Designing a minibinder for a bacterial transcription activator effector binding domain

This site asks a binder to meet two kinds of chemistry at once. The edge of a β-strand offers backbone hydrogen bonds, while the strands and loops around it mix greasy side chains with charged ones. The target is a Eubacteriales protein containing a bacterial transcription activator effector binding domain, and the binder has 94 residues. All structures and effects on binding here are computational predictions, not measurements.

Target sequence: MLKPYIVEKGVMRFVGRSAKMGGTKPTGEDIGSLFQNRSEIFEKVPNPVDDKFYGITINFCNSSKDSRQDYWLCKEVTCFWSGGETGKIERLKTDMETLVLPATRWLYIPTRYDDPFVRSLSPEEFKGDPSYLTPYVYGWGCLWLKENGYERQDYPIELEIYGLQDGYEKDNGGPGADLTLAIPLV

Starting binder: MYSREIIKKLLKKFFKNKGKDLSDKELDELLDVFKEVEIDEEEEKIVLENGDRKITIKVFGDVIILRIKDGDDEFNHTLVIPIDDELKEELKKE

Predicted starting complex, target first:
Amino acid sequence: MLKPYIVEKGVMRFVGRSAKMGGTKPTGEDIGSLFQNRSEIFEKVPNPVDDKFYGITINFCNSSKDSRQDYWLCKEVTCFWSGGETGKIERLKTDMETLVLPATRWLYIPTRYDDPFVRSLSPEEFKGDPSYLTPYVYGWGCLWLKENGYERQDYPIELEIYGLQDGYEKDNGGPGADLTLAIPLV
Amino acid sequence: MYSREIIKKLLKKFFKNKGKDLSDKELDELLDVFKEVEIDEEEEKIVLENGDRKITIKVFGDVIILRIKDGDDEFNHTLVIPIDDELKEELKKE
Repeated sequence: MLKPYIVEKGVMRFVGRSAKMGGTKPTGEDIGSLFQNRSEIFEKVPNPVDDKFYGITINFCNSSKDSRQDYWLCKEVTCFWSGGETGKIERLKTDMETLVLPATRWLYIPTRYDDPFVRSLSPEEFKGDPSYLTPYVYGWGCLWLKENGYERQDYPIELEIYGLQDGYEKDNGGPGADLTLAIPLV
Repeated sequence: MYSREIIKKLLKKFFKNKGKDLSDKELDELLDVFKEVEIDEEEEKIVLENGDRKITIKVFGDVIILRIKDGDDEFNHTLVIPIDDELKEELKKE
């Protein structure tokens, strides 16, 4: 059984890079190349909050004509500026991108892909690459919210949090979560 | 339908999150630079362009997603803005 919990977060600021998914051929990196290059990306991030990093999916489409999504690989930062002269805004000097998310309550779902419960969330005939299980964990989280008197926010953002490793490590002395998945709630 | 005043309000929020509180005059000067405006009502999206500079404003669910691409800067900037009651009133007035 998954053991989700609610976290209240203020405004979060991120620096990283994004890949465009869906639609026609993207001009930037794909998700695989982002992860392959993550050390290079992360060394360019100014003022990181900690060692955790995030995969953030943002859906930009209201219609089926354009199924484009962005996937961000990034770290949370305390501020975007490396330092500043009076009267100037110092910008990032690299090809890095910034993302600001509003103050939000999140349902955190510590997840391991080898957890039998997680695997049971998907149809058996579709089991394969462990990453395909993520949408089913988000779906379970939405049901959990409803069953516990909460409501998911109607906005198109989901988080993958790497390095948090909550839940599994303390329950049985085993390894921590592979990642913590997060969905926004009202 | 987005008015110039709504776009200015969104840009003010964007720059405030970047640590700069632009005046109404500064916002007008910024918008006067953009000569190309594309409005997509089905996607609830507005794109402002001037050469390689681009501002995208998109409504999706309970948020507005604001993106700024600075042409000579290699950065893309994205801000997700919650739609509060005041902004809902402004958007309905169009």

In the starting model, the binder's fifth strand pairs with the target's backbone at T98 and V100. Its third and fourth strands lie against the region around target F60 and Y155, and its first helix reaches target F80. Substitutions always refer to the binder, and each variant is made from the best design so far.

Once N17L is made, the predicted interaction with the target is about the same as in the starting design. In the first helix, the asparagine only grazes target V11, R13 and V100, and leucine does no more, so the added greasy surface seems to find little to cover. A salt bridge from binder D70 to target R91 also disappears. The starting design stays.

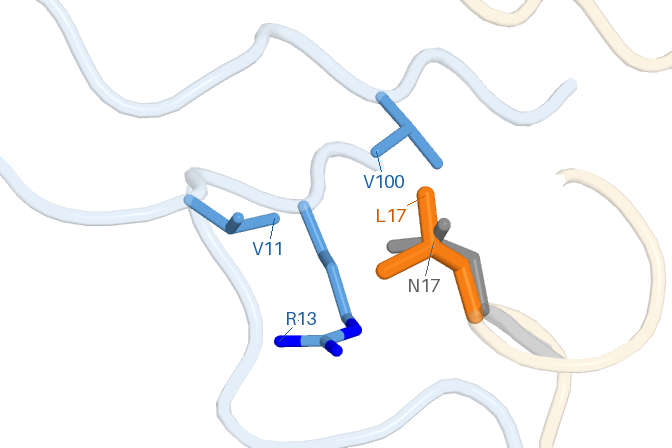
N17L near target V11, R13 and V100, with the old side chain in gray, the new one in orange and target residues in blue. In every panel, a dashed line is a polar contact in that particular model; the text counts only contacts that most of the models share.

Judged against the starting design, the H77Y variant's modelled hold on the target is looser. The histidine, in the fifth strand, hydrogen bonds to target T98. With tyrosine the model cannot place the binder reliably, so there are no new contacts to read. The larger ring may not fit beside the paired strands. The substitution is dropped.

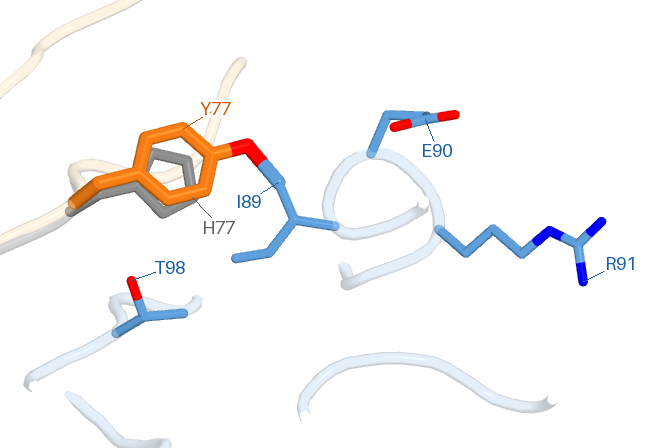
H77Y with target I89, E90, R91 and T98.

With D70V introduced, the binder's predicted affinity holds steady. The loop aspartate forms a salt bridge with target R91, whereas valine makes no consistent contact. Elsewhere, binder F75 meets target I89 and binder H77 meets target F80, while binder F60 leaves target C61. The salt bridge appears dispensable, though the new contacts may offset its loss. Aspartate stays.

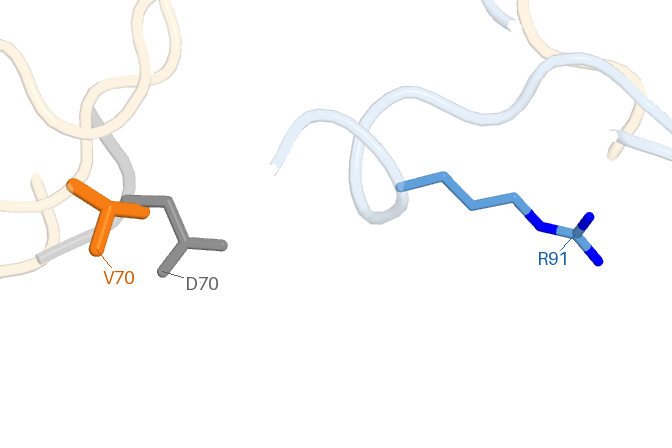
D70V with target R91.

Per the model, binding after L79V moves neither up nor down. Both side chains rest on target V100 from the fifth strand, so a smaller hydrocarbon seems adequate here. Binder N17 also settles against that valine, and the bridge from binder D70 to target R91 is lost. Leucine stays.

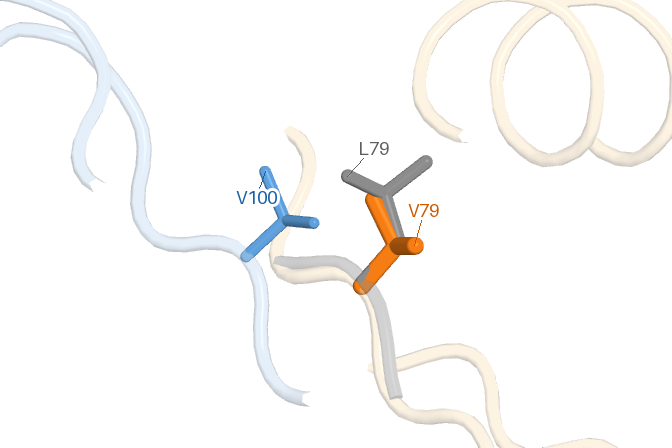
L79V with target V100.

In the N17Q variant, the predicted bond with the target is stronger than in the starting design. Where asparagine merely brushes the surface, glutamine hydrogen bonds to target R13 and lies against target V100. Its extra methylene probably brings the amide within reach of the arginine, a bond that leucine's side chain could not form. This becomes the best design so far.

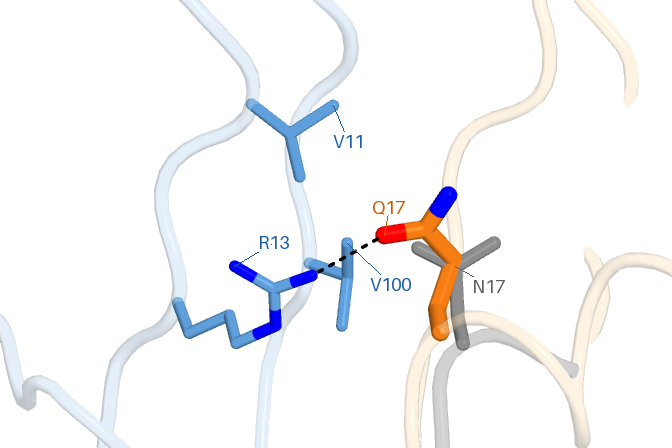
N17Q with target V11, R13 and V100.

Once V63E is made, the predicted interaction is severely undermined. The valine, in the fourth strand, sits against the ring of target Y155, and with glutamate no reliable arrangement of the complex emerges. A likely cause is the cost of stripping water from a carboxylate at a hydrophobic contact. Valine stays.

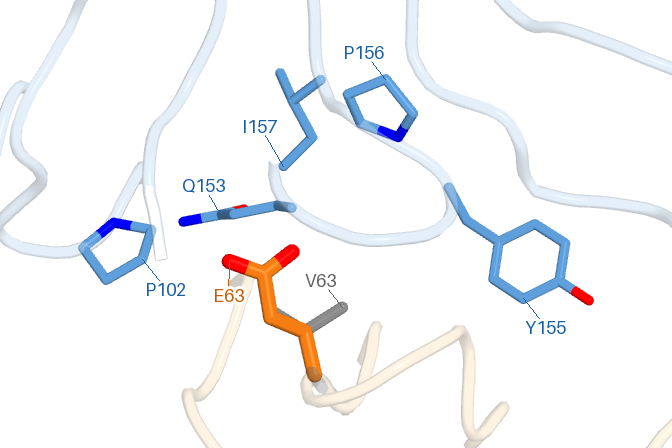
V63E with target P102, Q153, Y155, P156 and I157.

Judged against the best design so far, the K18M variant's modelled hold is much firmer. The lysine, in the first helix, leans on target F80 and hydrogen bonds to target T98. Methionine keeps the aromatic contact and gives up the hydrogen bond. Elsewhere, binder E43 meets target K65, while binder K58 and I65 leave target F60. Plausibly, a flexible, uncharged chain suits the phenylalanine well enough to outweigh these losses. K18M is carried forward alongside N17Q.

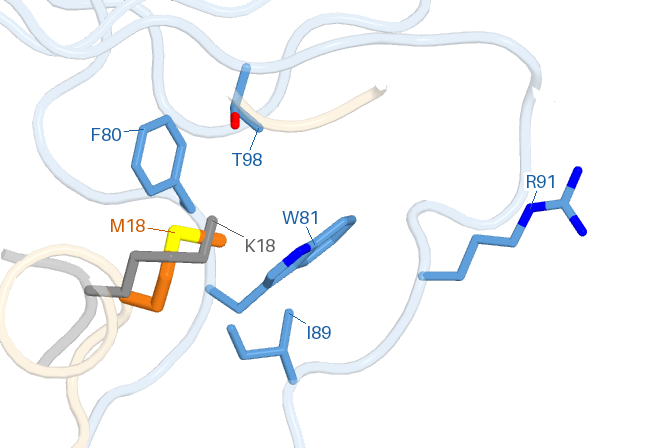
K18M with target F80, W81, I89, R91 and T98.

With L79N introduced, predicted affinity falls sharply. Asparagine still touches target V100, but it puts a polar amide against a hydrocarbon that cannot hydrogen bond with it, which may explain the drop. Binder Q17 also trades its hydrogen bond to target R13 for one involving backbone, and binder E42 and E43 lose target K65. The variant is set aside.

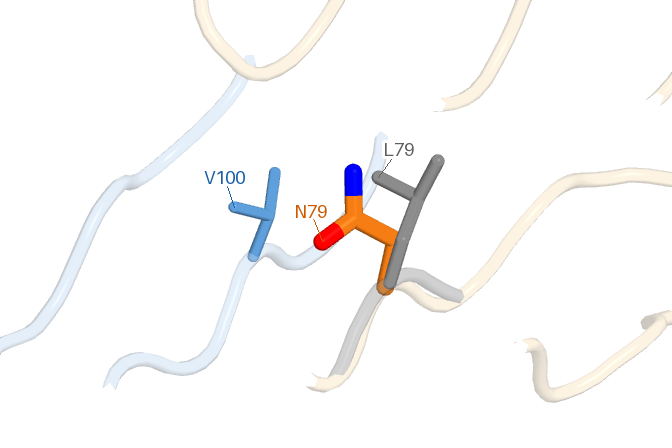
L79N with target V100.

Per the model, binding after F75T is essentially unchanged. In the loop before the fifth strand, the phenylalanine only skims target E97. Threonine contacts target D95 and E97, and neighbouring binder N76 gains hydrogen bonds to that glutamate. Such polar contacts may do little more than replace bonds to water. Phenylalanine stays.

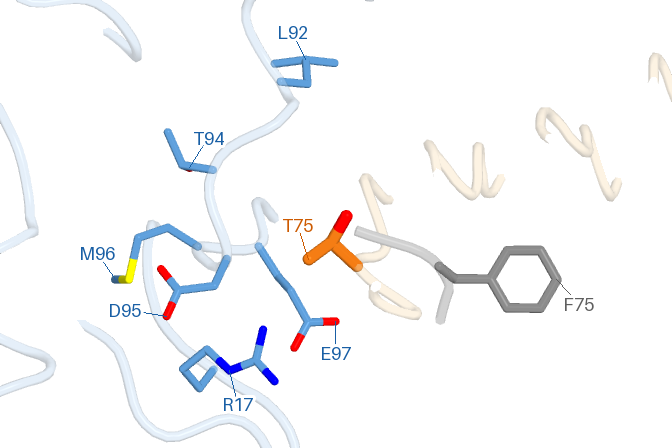
F75T, with the old binder laid onto the new pose, beside target R17, L92, T94, D95, M96 and E97.

In the F60L variant, the predicted bond is about as strong as in the best design so far. The binder's phenylalanine, in the third strand, touches target F60 and S63, and leucine touches target F60 and P156. Binder K58 regains target F60, and a salt bridge from binder K45 to target D66 appears as one from binder E42 to target K65 goes. An aromatic ring seems unnecessary when another hydrophobic group takes its place. The substitution is not kept.

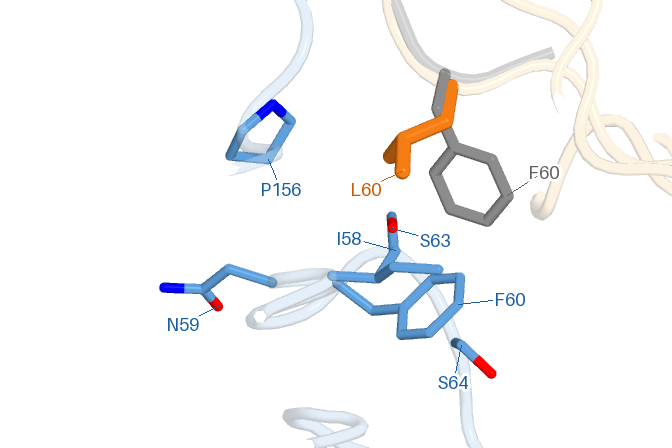
F60L with target I58, N59, F60, S63, S64 and P156.

Once R67Y is made, the modelled interaction is greatly weakened. From the fourth strand, arginine forms a salt bridge with target D70, despite lying near the positive charge of target R68. Tyrosine finds no lasting partner, and a new contact between binder N76 and target E97 does not compensate. This charge pair appears to matter more than the one removed by binder D70V. Arginine stays.

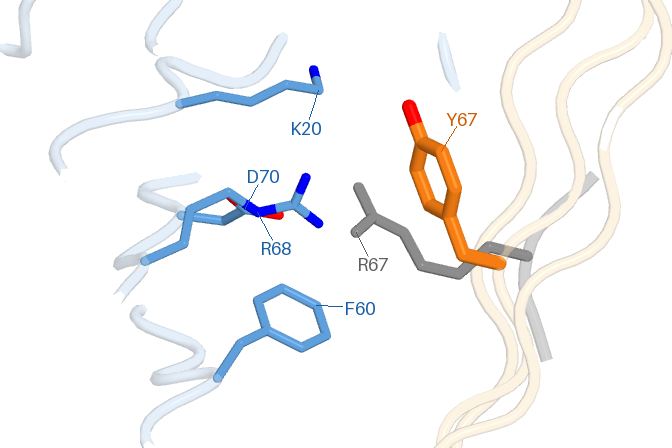
R67Y with target K20, F60, R68 and D70.

Judged against the best design so far, the V80L variant's predicted hold is looser. The valine, in the fifth strand, bonds backbone to backbone with target V100 and nestles among target L101, P102 and I157. Leucine retains the backbone bond but only the I157 side-chain contact, and the binder shifts on the target. The space seems shaped for a compact, β-branched residue. Valine stays.

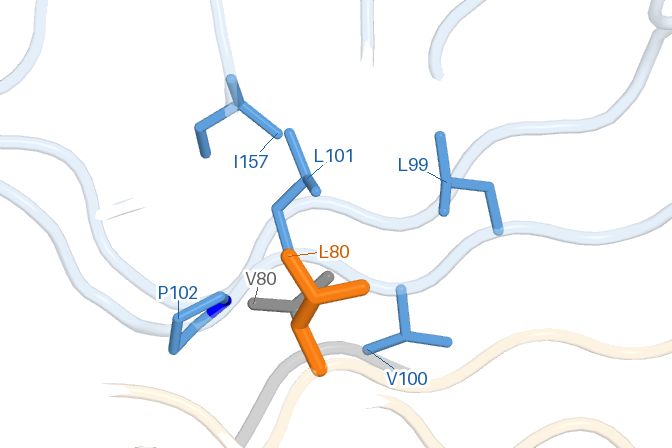
V80L with target L99, V100, L101, P102 and I157.

With K58S introduced, computed affinity holds steady. The lysine, in the third strand, by now only brushes target S63, and serine has no regular contact, so there is probably little to lose. Binder I65 regains target F60 while binder E43 leaves target K65. The best design so far is unchanged.

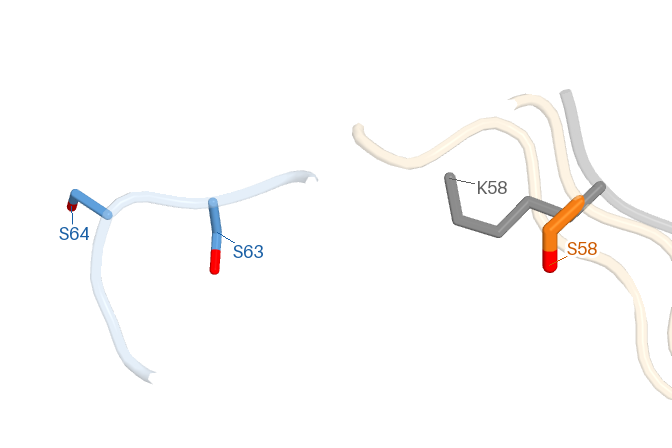
K58S with target S63 and S64.

Per the model, binding after D62Y moves steeply downward. The aspartate, in the loop between the third and fourth strands, hydrogen bonds to the backbone of target D154, both through its own backbone and through its side chain, although the two residues share a negative charge. Tyrosine lies across target D154, Y155 and P156 but loses those bonds, and the binder shifts, changing contacts elsewhere. The hydrogen bonds seem to anchor this loop in a way that a broad ring cannot. Aspartate stays.

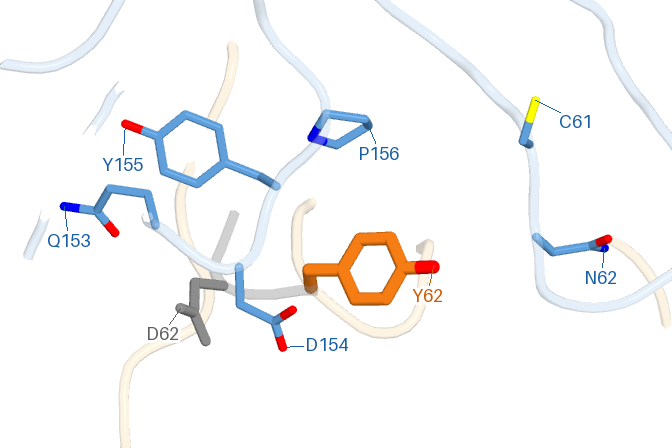
D62Y with target C61, N62, Q153, D154, Y155 and P156.

In the H77K variant, the predicted bond is far weaker than in the best design so far. Lysine replaces the histidine that hydrogen bonds to target T98, and, as with tyrosine, the model finds no dependable placement. Both replacements can donate a hydrogen bond, so histidine's particular size and geometry may be what counts. Histidine stays.

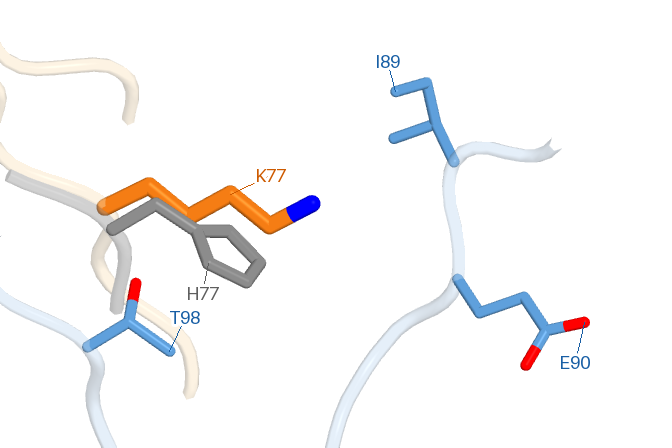
H77K with target I89, E90 and T98.

Once L79M is made, the predicted interaction is strengthened. Methionine rests on target V100 just as leucine does, while binder I65 regains target F60 and binder E42 loses its salt bridge to target K65. These contacts do not clearly explain the gain. Taken with the valine and asparagine variants, it suggests that the position needs a nonpolar side chain and that a flexible one may fit best. L79M is kept.

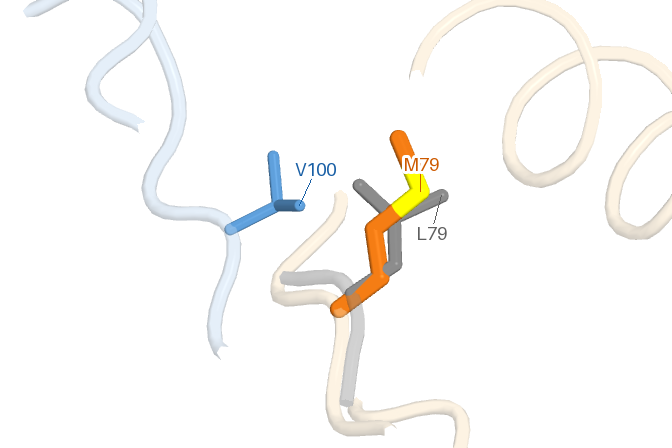
L79M with target V100.

The best design overall is N17Q + K18M + L79M. It is predicted to bind far better than the starting design, and its interface is modelled with confidence.

Final binder: MYSREIIKKLLKKFFKQMGKDLSDKELDELLDVFKEVEIDEEEEKIVLENGDRKITIKVFGDVIILRIKDGDDEFNHTMVIPIDDELKEELKKE

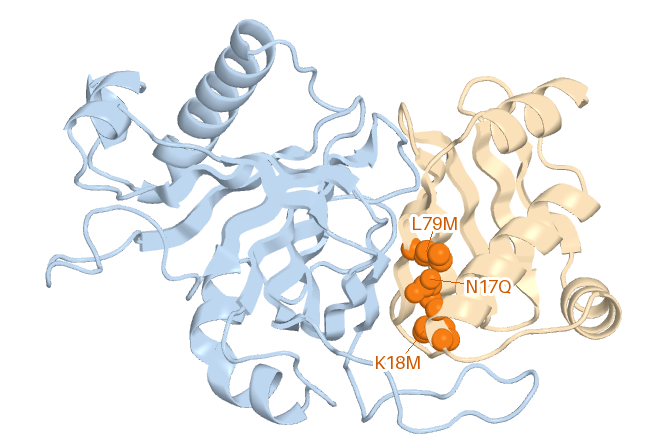
The final complex, with the target in pale blue, the binder in pale orange and the side chains that differ from the start as orange spheres.

The predictions favor a binder that pairs its backbone at N76, T78 and V80 with target T98 and V100, then surrounds that pairing with well-fitted nonpolar side chains. On the binder, that means a compact valine at 80 against target L101, P102 and I157, methionine at 79 against target V100, valine at 63 against target Y155, and methionine at 18 against target F80 and W81. The favored polar residues each have a specific partner: binder Q17 with target R13, binder H77 with target T98, binder R67 with target D70, and binder D62 with the backbone of target D154.

Binder positions 58, 70 and 75 tolerate the substitutions tried, and 60 accepts leucine as well as phenylalanine. The predictions argue against charge at 63, a polar amide at 79, a longer side chain such as leucine at 80, tyrosine at 62, 67 or 77, and lysine at 77.